# Mutations at the interface of a minibinder with a protoglobin domain

The target was a protoglobin domain-containing protein from Pseudomonadota. Its site was largely helical, combining aromatic and aliphatic side chains with several basic residues and a short loop.

Target sequence: MKEIVRYLGIGTRSQLLAEQLWQHIEEPSGEIIGAFYRDTQQSAAGSLLEGRIIERLSVAQREHWHSLFNSGFDDAYLRRAALIGIKHHEMGLDPKWYIAAYALMKARFAEHLLLHTDVPLPLKSALVVTLEKYVAVDMALALSSYSSWLVD

Starting sequence of the 69-residue minibinder: MTRRERRRALRKLLQAAFIIWFFLAYFFAAMDDDDDDDDDDDDDEDLEDMQELFKKLKRAMKKARKAMQ

Backbone model:
Amino acid sequence: MKEIVRYLGIGTRSQLLAEQLWQHIEEPSGEIIGAFYRDTQQSAAGSLLEGRIIERLSVAQREHWHSLFNSGFDDAYLRRAALIGIKHHEMGLDPKWYIAAYALMKARFAEHLLLHTDVPLPLKSALVVTLEKYVAVDMALALSSYSSWLVD
Amino acid sequence: MTRRERRRALRKLLQAAFIIWFFLAYFFAAMDDDDDDDDDDDDDEDLEDMQELFKKLKRAMKKARKAMQ
């Protein structure tokens, strides 16, 4: 995993930007995650989701995103990120839907940074680049549980 | 309901189920990462609820896939 972090050029400046990125998305992350559940509730699957369930799932998600951007990729983060991948694999989630879900979450975060923050354009650009790098690490960790993806 | 409308509804159900499935893994991983093991009765109840949701989702997805064949 450290090889991927180094390949992406993640260093001390990247970590400062990631923490700053989280400060901008922390409050809206609840709305961003909530919008996914509201879209799901409009489908026939919506009967499976109730408010208590949604809130508990949202907490687990927000805790992970906080850890991703603020942990500096410490051992606790790395363990949880790997467990998330193991759980997806054990549950039998098709990797293409896993990738699509990450892409959609990332798109929502990027949209917020670009459209709904009051910071100079050079900083917005740096934050979005940092978002791309950090989510790529998170996704690579989770996909390692599908070993055939990374070996092939 | 027309055949076209039924297939659209089934596709939306499958898409929603995959998204819920994606989020469930975050919850299950957090429960297994128990370094701060607080042994809270609410945590046990939440775990049972999420396991039941996962079982219901699997049944719904299997039924939808079969109906679309």
């Amino acid at each position: 995993m450290k090889e991927i972090v180094r390949y992406l050029g993640i260093g001390t400046r990247s970590q400062l930007l990631a923490e700053q990125l989280w400060q901008h998305i922390e409050e809206p992350s609840g709305e961003i995650i909530g919008a996914f559940y509201r879209d799901t509730q409009q489908s026939a699957a919506g009967s499976l989701l109730e408010g208590r369930i949604i809130e508990r799932l949202s907490v687990a998600q927000r805790e992970h995103w906080h850890s991703l951007f603020n942990s500096g990729f410490d051992d606790a983060y790395l363990r949880r990120a790997a467990l998330i991948g193991i759980k997806h694999h054990e549950m039998g989630l098709d990797p293409k839907w896993y990738i699509a879900a990450y892409a959609l979450m990332k798109a929502r975060f990027a949209e917020h940074l670009l459209l709904h923050t009051d910071v100079p354009l050079p900083l917005k650009s740096a934050l979005v680049v940092t978002l791309e790098k950090y989510v790529a690490v998170d996704m690579a960790l989770a996909l390692s549980s599908y070993s055939s993806w990374l070996v092939d | 309901m027309t055949r076209r409308e039924r297939r659209r509804a089934l596709r939306k159900l499958l898409q929603a189920a995959f998204i819920i499935w994606f989020f469930l893994a975050y919850f299950f991983a957090a429960m297994d990462d128990d370094d701060d093991d607080d042994d809270d009765d609410d945590d046990d109840e939440d775990l049972e609820d999420m396991q039941e949701l996962f079982k219901k989702l699997k049944r719904a997805m299997k039924k939808a896939r079969k109906a679309m064949q």

All structures were computed, and the effect of each mutation was judged from the predicted interface rather than measured. Each mutant was made from the parent sequence, meaning the best binder at that point, and its mutations were carried forward only where stated.

## 1. Positions 22 and 57

The binder received serine in place of Phe22, which lay among target His88, Leu93, Tyr98, Ala101 and Tyr102, and arginine in place of Leu57, which touched target Leu48. Predicted binding was much weaker. The complex could not be modelled reliably, perhaps because both mutations put polar groups into hydrophobic contacts.

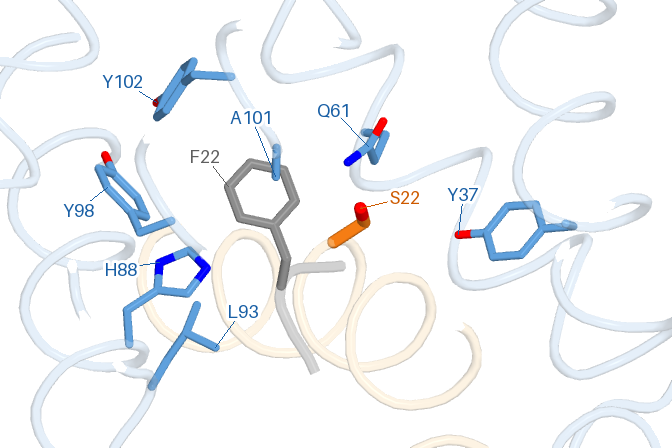
Serine in place of Phe22, overlaid on the parent pose near target His88, Tyr98 and Tyr102, with the old side chain gray, the new one orange and target residues blue. These views use one predicted model apiece and draw its polar contacts as dashes; the text follows the consensus of the predictions, so the two can differ.

## 2. Position 50

Glutamate was introduced in place of Met50, which rested on target Ile53, Arg56 and Leu57 from the binder's second helix. The mutation was expected to reduce affinity. The binder's placement became uncertain; burying a carboxylate against aliphatic residues probably cost more than the nearby arginine could repay.

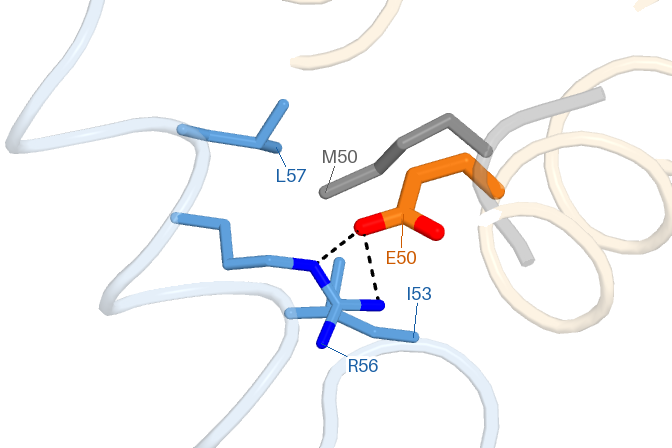
Glutamate in place of Met50, with target Ile53, Arg56 and Leu57.

## 3. Position 28

This mutant had valine in place of Phe28, whose ring lay against target Lys87 and Met91. A large reduction in affinity was predicted. No dependable pose emerged. The short, branched valine presumably could not cover these long target side chains as the ring had.

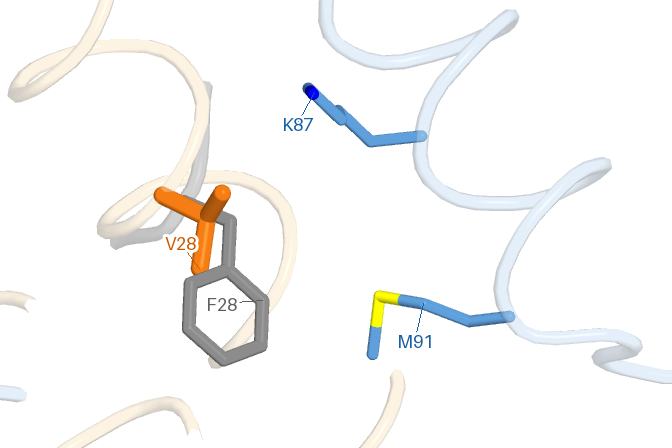
Valine in place of Phe28, with target Lys87 and Met91.

## 4. Positions 24 and 25

Isoleucine in place of Leu24, which touched target Met91, was combined with leucine in place of Ala25, which faced target Lys87 and His88. Predicted binding was weaker, and the new contacts could not be established. Crowding at position 25 and altered branching at position 24 were both plausible causes.

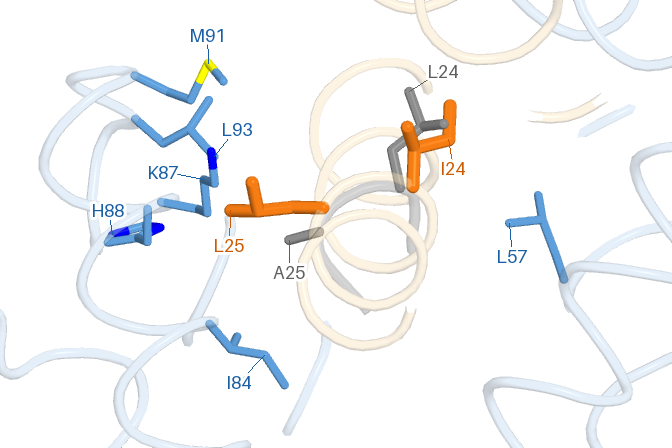
Isoleucine in place of Leu24 and leucine in place of Ala25, near target Lys87, His88 and Met91.

## 5. Positions 21, 27 and 29

Histidine stood in place of Trp21, and isoleucine in place of both Phe27 and Ala29. Trp21 had covered target Met91, Gly92 and Leu93 and hydrogen-bonded to the Met91 backbone; Phe27 had met target Arg56 and Leu57, and Ala29 target Leu83 and Ile84. The combination was expected to reduce affinity greatly. Without a trustworthy model, the loss could not be traced to particular contacts.

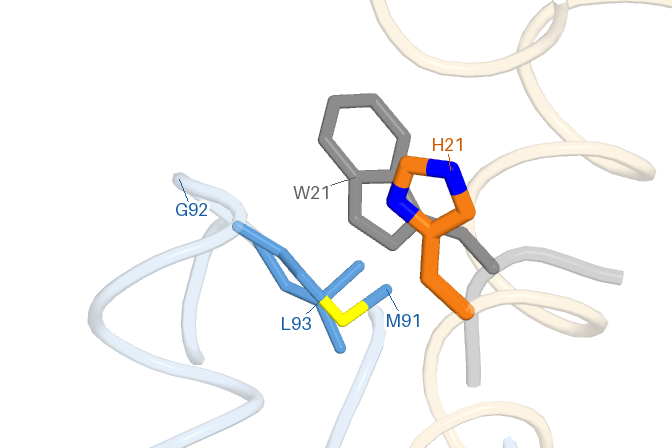
Histidine in place of Trp21, with target Met91, Gly92 and Leu93.

## 6. Positions 13 and 29

The mutations were lysine in place of Leu13, which touched target Ala44, and serine in place of Ala29, which touched target Leu83 and Ile84. Predicted binding weakened. The docking was uncertain, but these nonpolar patches probably made poor partners for polar side chains.

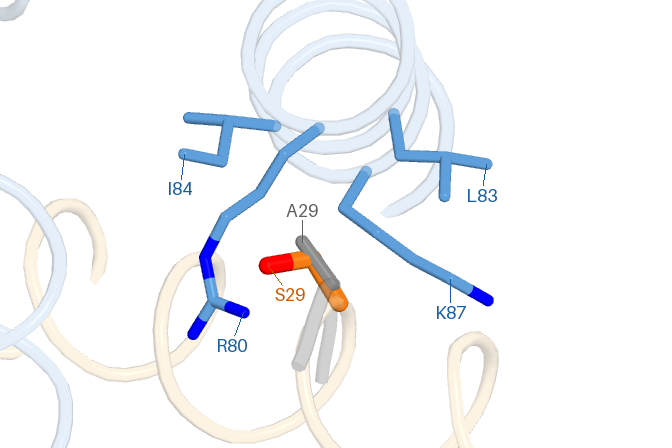
Serine in place of Ala29, near target Leu83 and Ile84.

## 7. Positions 16, 18 and 49

This mutant carried glycine in place of Ala16, tyrosine in place of Phe18 and alanine in place of Asp49. Ala16 had touched target Thr40, Phe18 had lain on target Leu93 and Trp97, and Asp49 had paired with target Arg52. Predicted affinity was essentially unchanged. Tyr18 kept the ring contacts, Gly16 only grazed the target, the salt bridge disappeared, and binder Phe22 lost target Leu93. The salt bridge therefore seemed dispensable, unless another mutation compensated.

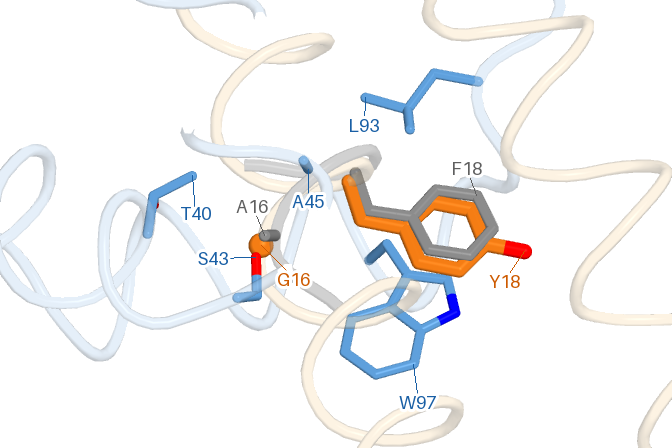
Glycine in place of Ala16 and tyrosine in place of Phe18, near target Thr40, Leu93 and Trp97.

## 8. Positions 32 and 54

Serine in place of Asp32, the salt-bridge partner of target Lys87, accompanied tyrosine in place of Phe54, which contacted target Met91. Predicted binding stayed about the same. Ser32 hydrogen-bonded to the lysine and Tyr54 still met the methionine, suggesting that both substituted adequately.

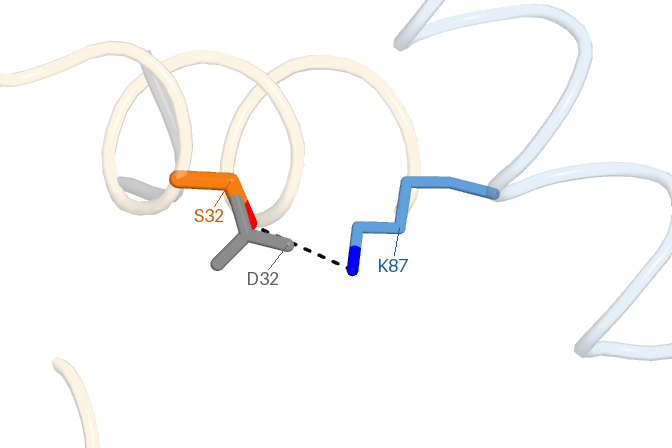
Serine in place of Asp32, with target Lys87.

## 9. Positions 16 and 32

Glycine in place of Ala16, beside target Thr40, was combined with glutamate in place of Asp32, opposite target Lys87. The pair was expected to enhance affinity, and this mutant became the parent sequence. Glu32 kept the salt bridge and reached target Leu83, binder Asp33 settled against target Arg80, and Gly16 brushed target Thr40, Ser43 and Ala45. Glutamate's extra reach was a plausible explanation, although neither mutation was tested alone.

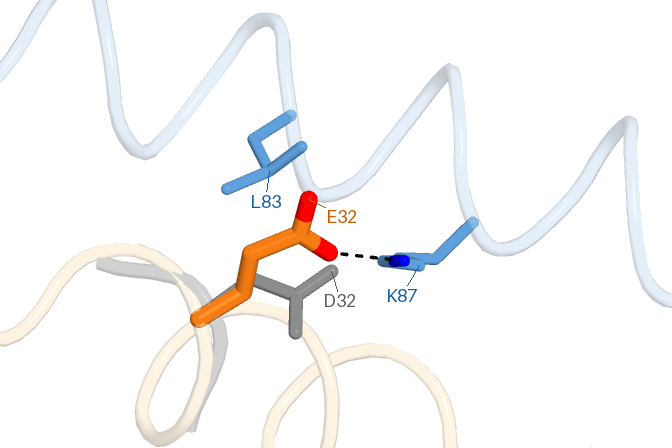
Glutamate in place of Asp32, with target Leu83 and Lys87.

## 10. Positions 28, 32 and 54

The binder received lysine in place of Phe28, aspartate in place of Glu32 and leucine in place of Phe54. The old residues had together covered target Leu83, Lys87 and Met91. Predicted binding was far weaker, with no reliable bound arrangement. Losing the ring at position 28 probably contributed, as in mutant 3, and the new lysine may have repelled target Lys87.

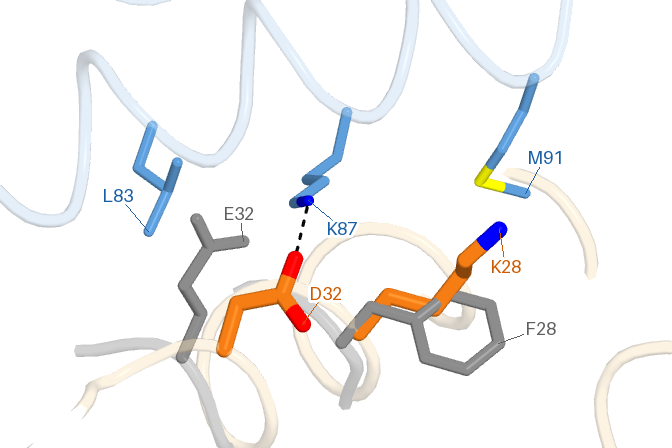
Lysine in place of Phe28 and aspartate in place of Glu32, with target Leu83, Lys87 and Met91.

## 11. Positions 23, 27 and 28

Alanine stood in place of Phe23, methionine in place of Phe27 and isoleucine in place of Phe28. Phe23 had contacted target residues including Phe36, Tyr37 and Gln61, while the other rings had met target Arg56, Leu57, Lys87 and Met91. Expected affinity fell sharply. The binder could not be placed with confidence, possibly because the smaller side chains left too much space unfilled.

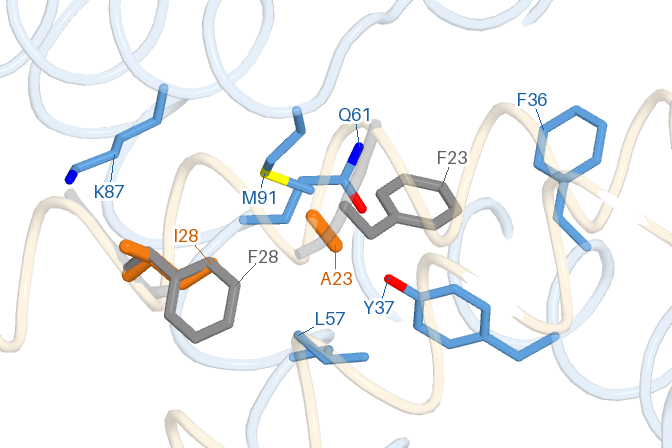
Alanine in place of Phe23 and isoleucine in place of Phe28, near target Phe36, Tyr37, Lys87 and Met91.

## 12. Position 21

Methionine was introduced in place of Trp21, which in this parent lay on target Met91, Gly92 and Leu93 without its earlier hydrogen bond. Predicted binding was much stronger, and the mutation entered the parent sequence. Met21 touched the same residues. Binder Phe22 exchanged target Tyr102 for Met105, and binder Tyr26 lost its hydrogen bond to target Tyr102. A flexible hydrophobic chain may have fitted the loop better than the rigid indole, though the contacts did not fully explain so large a gain.

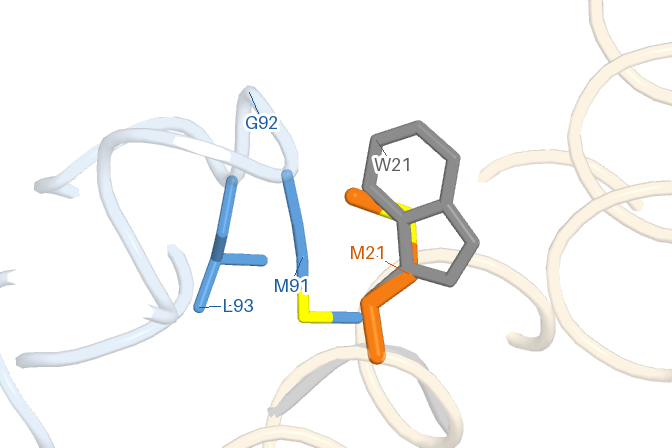
Methionine in place of Trp21, with target Met91, Gly92 and Leu93.

## 13. Positions 30, 33 and 56

This mutant had serine in place of Ala30 and tryptophan in place of both Asp33 and Lys56. Ala30 had grazed target Arg80, Asp33 had formed salt bridges with target Arg79 and Arg80, and Lys56 had touched target Leu48. These mutations were expected to reduce affinity substantially. Ser30 made no persistent contact, Trp33 merely skimmed target Arg80 and Leu83, and Trp56 met target Ala44 and Leu48, while binder Leu57 lost the latter. Lost charge pairing or excess bulk could have been responsible.

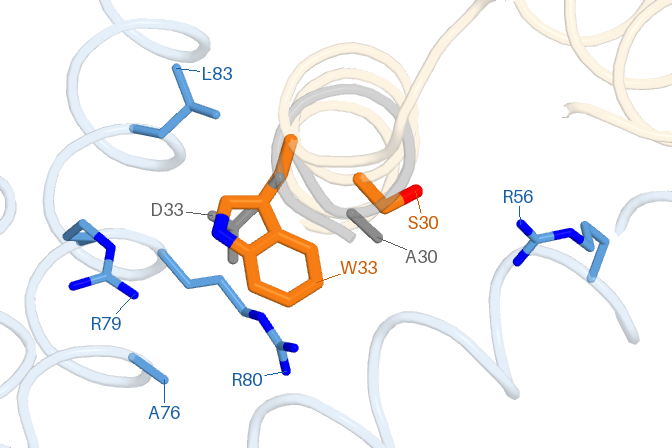
Tryptophan in place of Asp33 and serine in place of Ala30, near target Arg79, Arg80 and Leu83.

## 14. Positions 26 and 27

Phenylalanine in place of Tyr26, which contacted target Ala60, Gln61, His64, Ile84 and His88, accompanied tyrosine in place of Phe27, which lay on target Arg56 and Leu57. Weaker binding was predicted. Phe26 lost target Ala60, Tyr27 lost target Arg56, and binder Phe22 and Phe23 both lost target Met105. Moving the hydroxyl between rings may have disturbed the seating of the aromatic cluster.

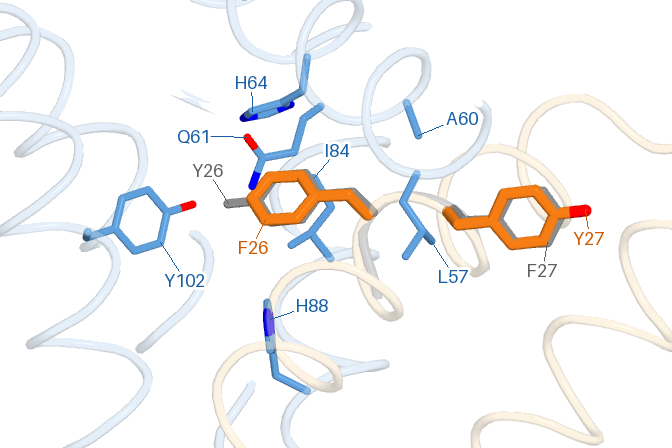
Phenylalanine in place of Tyr26 and tyrosine in place of Phe27, near target Leu57, Ala60, His64 and His88.

## 15. Positions 18 and 33

The mutations were tyrosine in place of Phe18, on target Leu93 and Trp97, and phenylalanine in place of Asp33, paired with target Arg79 and Arg80. No appreciable change in affinity was expected. Tyr18 additionally reached target Asp94, and Phe33 rested against target Ala76 and Arg80. The new packing may have offset the missing salt bridges, suggesting that their loss alone did not explain mutant 13.

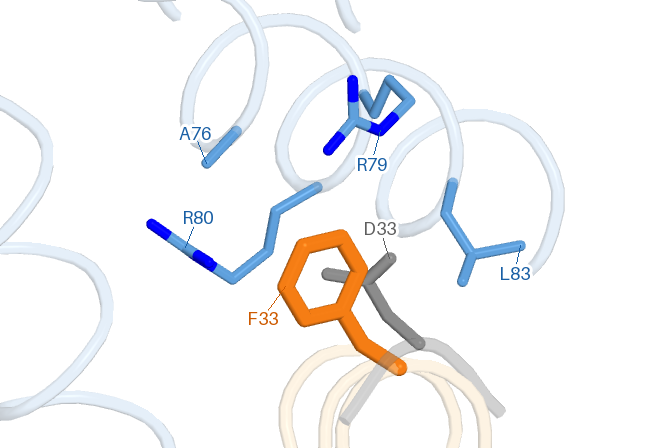
Phenylalanine in place of Asp33, near target Ala76, Arg79 and Arg80.

## 16. Position 21

Alanine was introduced in place of Met21, which covered target Met91, Gly92 and Leu93. The mutation was expected to reduce affinity. Ala21 made only glancing contact with target His88 and Met91, although binder Phe22 and Tyr26 regained target Tyr102. A methyl group was probably too short to cover the loop.

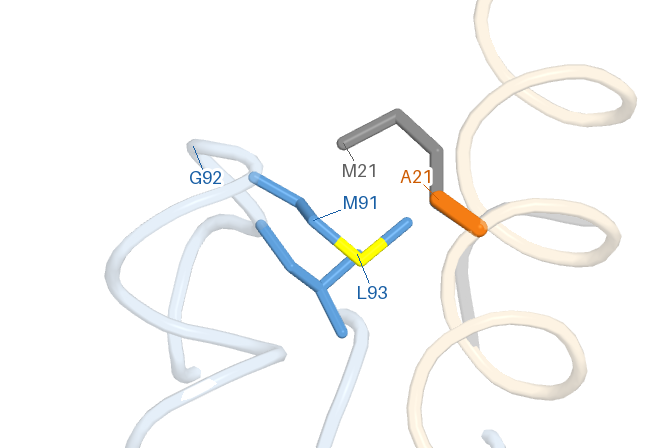
Alanine in place of Met21, with target Met91, Gly92 and Leu93.

## 17. Positions 18, 25 and 34

This mutant carried tyrosine in place of Phe18, glycine in place of Ala25 and asparagine in place of Asp34. Phe18 had touched target Leu93 and Trp97, Ala25 had faced target Lys87 and His88, and Asp34 had lacked a stable partner. Predicted binding was stronger, and all three mutations were kept. Tyr18 added target Asp94, Gly25 lightly touched target Ile84, Lys87, His88 and Met91, and Asn34 hydrogen-bonded to target Arg80. Binder Phe22 traded packing against target His88 for Tyr102. Since Tyr18 had appeared in two neutral mutants, the new hydrogen bond or reduced bulk at position 25 seemed likelier causes, but neither was isolated.

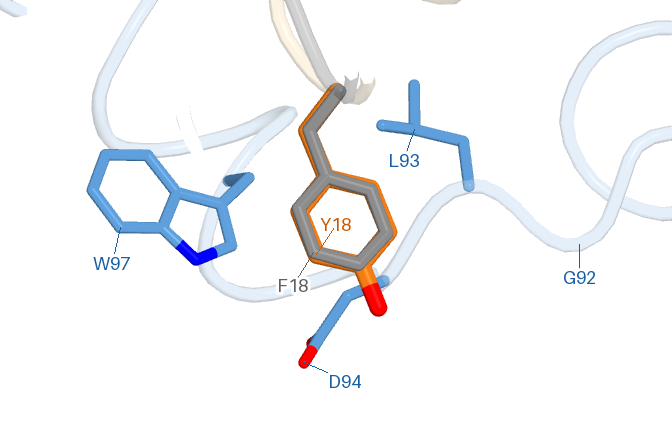
Tyrosine in place of Phe18, near target Leu93, Asp94 and Trp97.

## Final design and preferences of the site

Mutant 17 was the best design overall, with much stronger predicted binding than the start. It had acquired Gly16, Tyr18, Met21, Gly25, Glu32 and Asn34.

Final sequence: MTRRERRRALRKLLQGAYIIMFFLGYFFAAMEDNDDDDDDDDDDEDLEDMQELFKKLKRAMKKARKAMQ

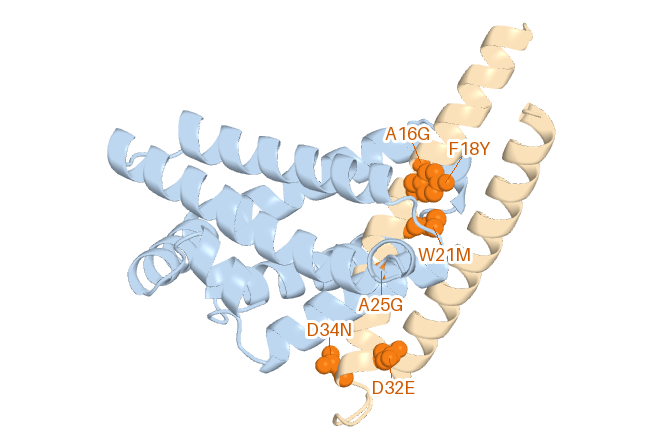
The final complex, with the target pale blue, the binder pale orange and side chains differing from the start as orange spheres.

The predictions favored an aromatic core on the binder's first helix: Phe22 near target Tyr98 and Tyr102, Phe23 against target Phe36 and Tyr37, Tyr26 by target His64 and His88, Phe27 on target Leu57, and Phe28 across target Lys87 and Met91. Single mutations supported phenylalanine over valine at binder position 28, methionine over tryptophan or alanine at 21, and methionine over glutamate at 50.

Combined mutations pointed, less certainly, to a small residue at binder position 25, glutamate at 32 facing target Lys87, and a hydrogen-bonding residue at 34 facing target Arg80. Positions 18 and 54 accepted phenylalanine or tyrosine. The predictions disfavored designs that removed core rings, put polar groups against hydrophobic patches, or introduced tryptophans at peripheral positions 33 and 56.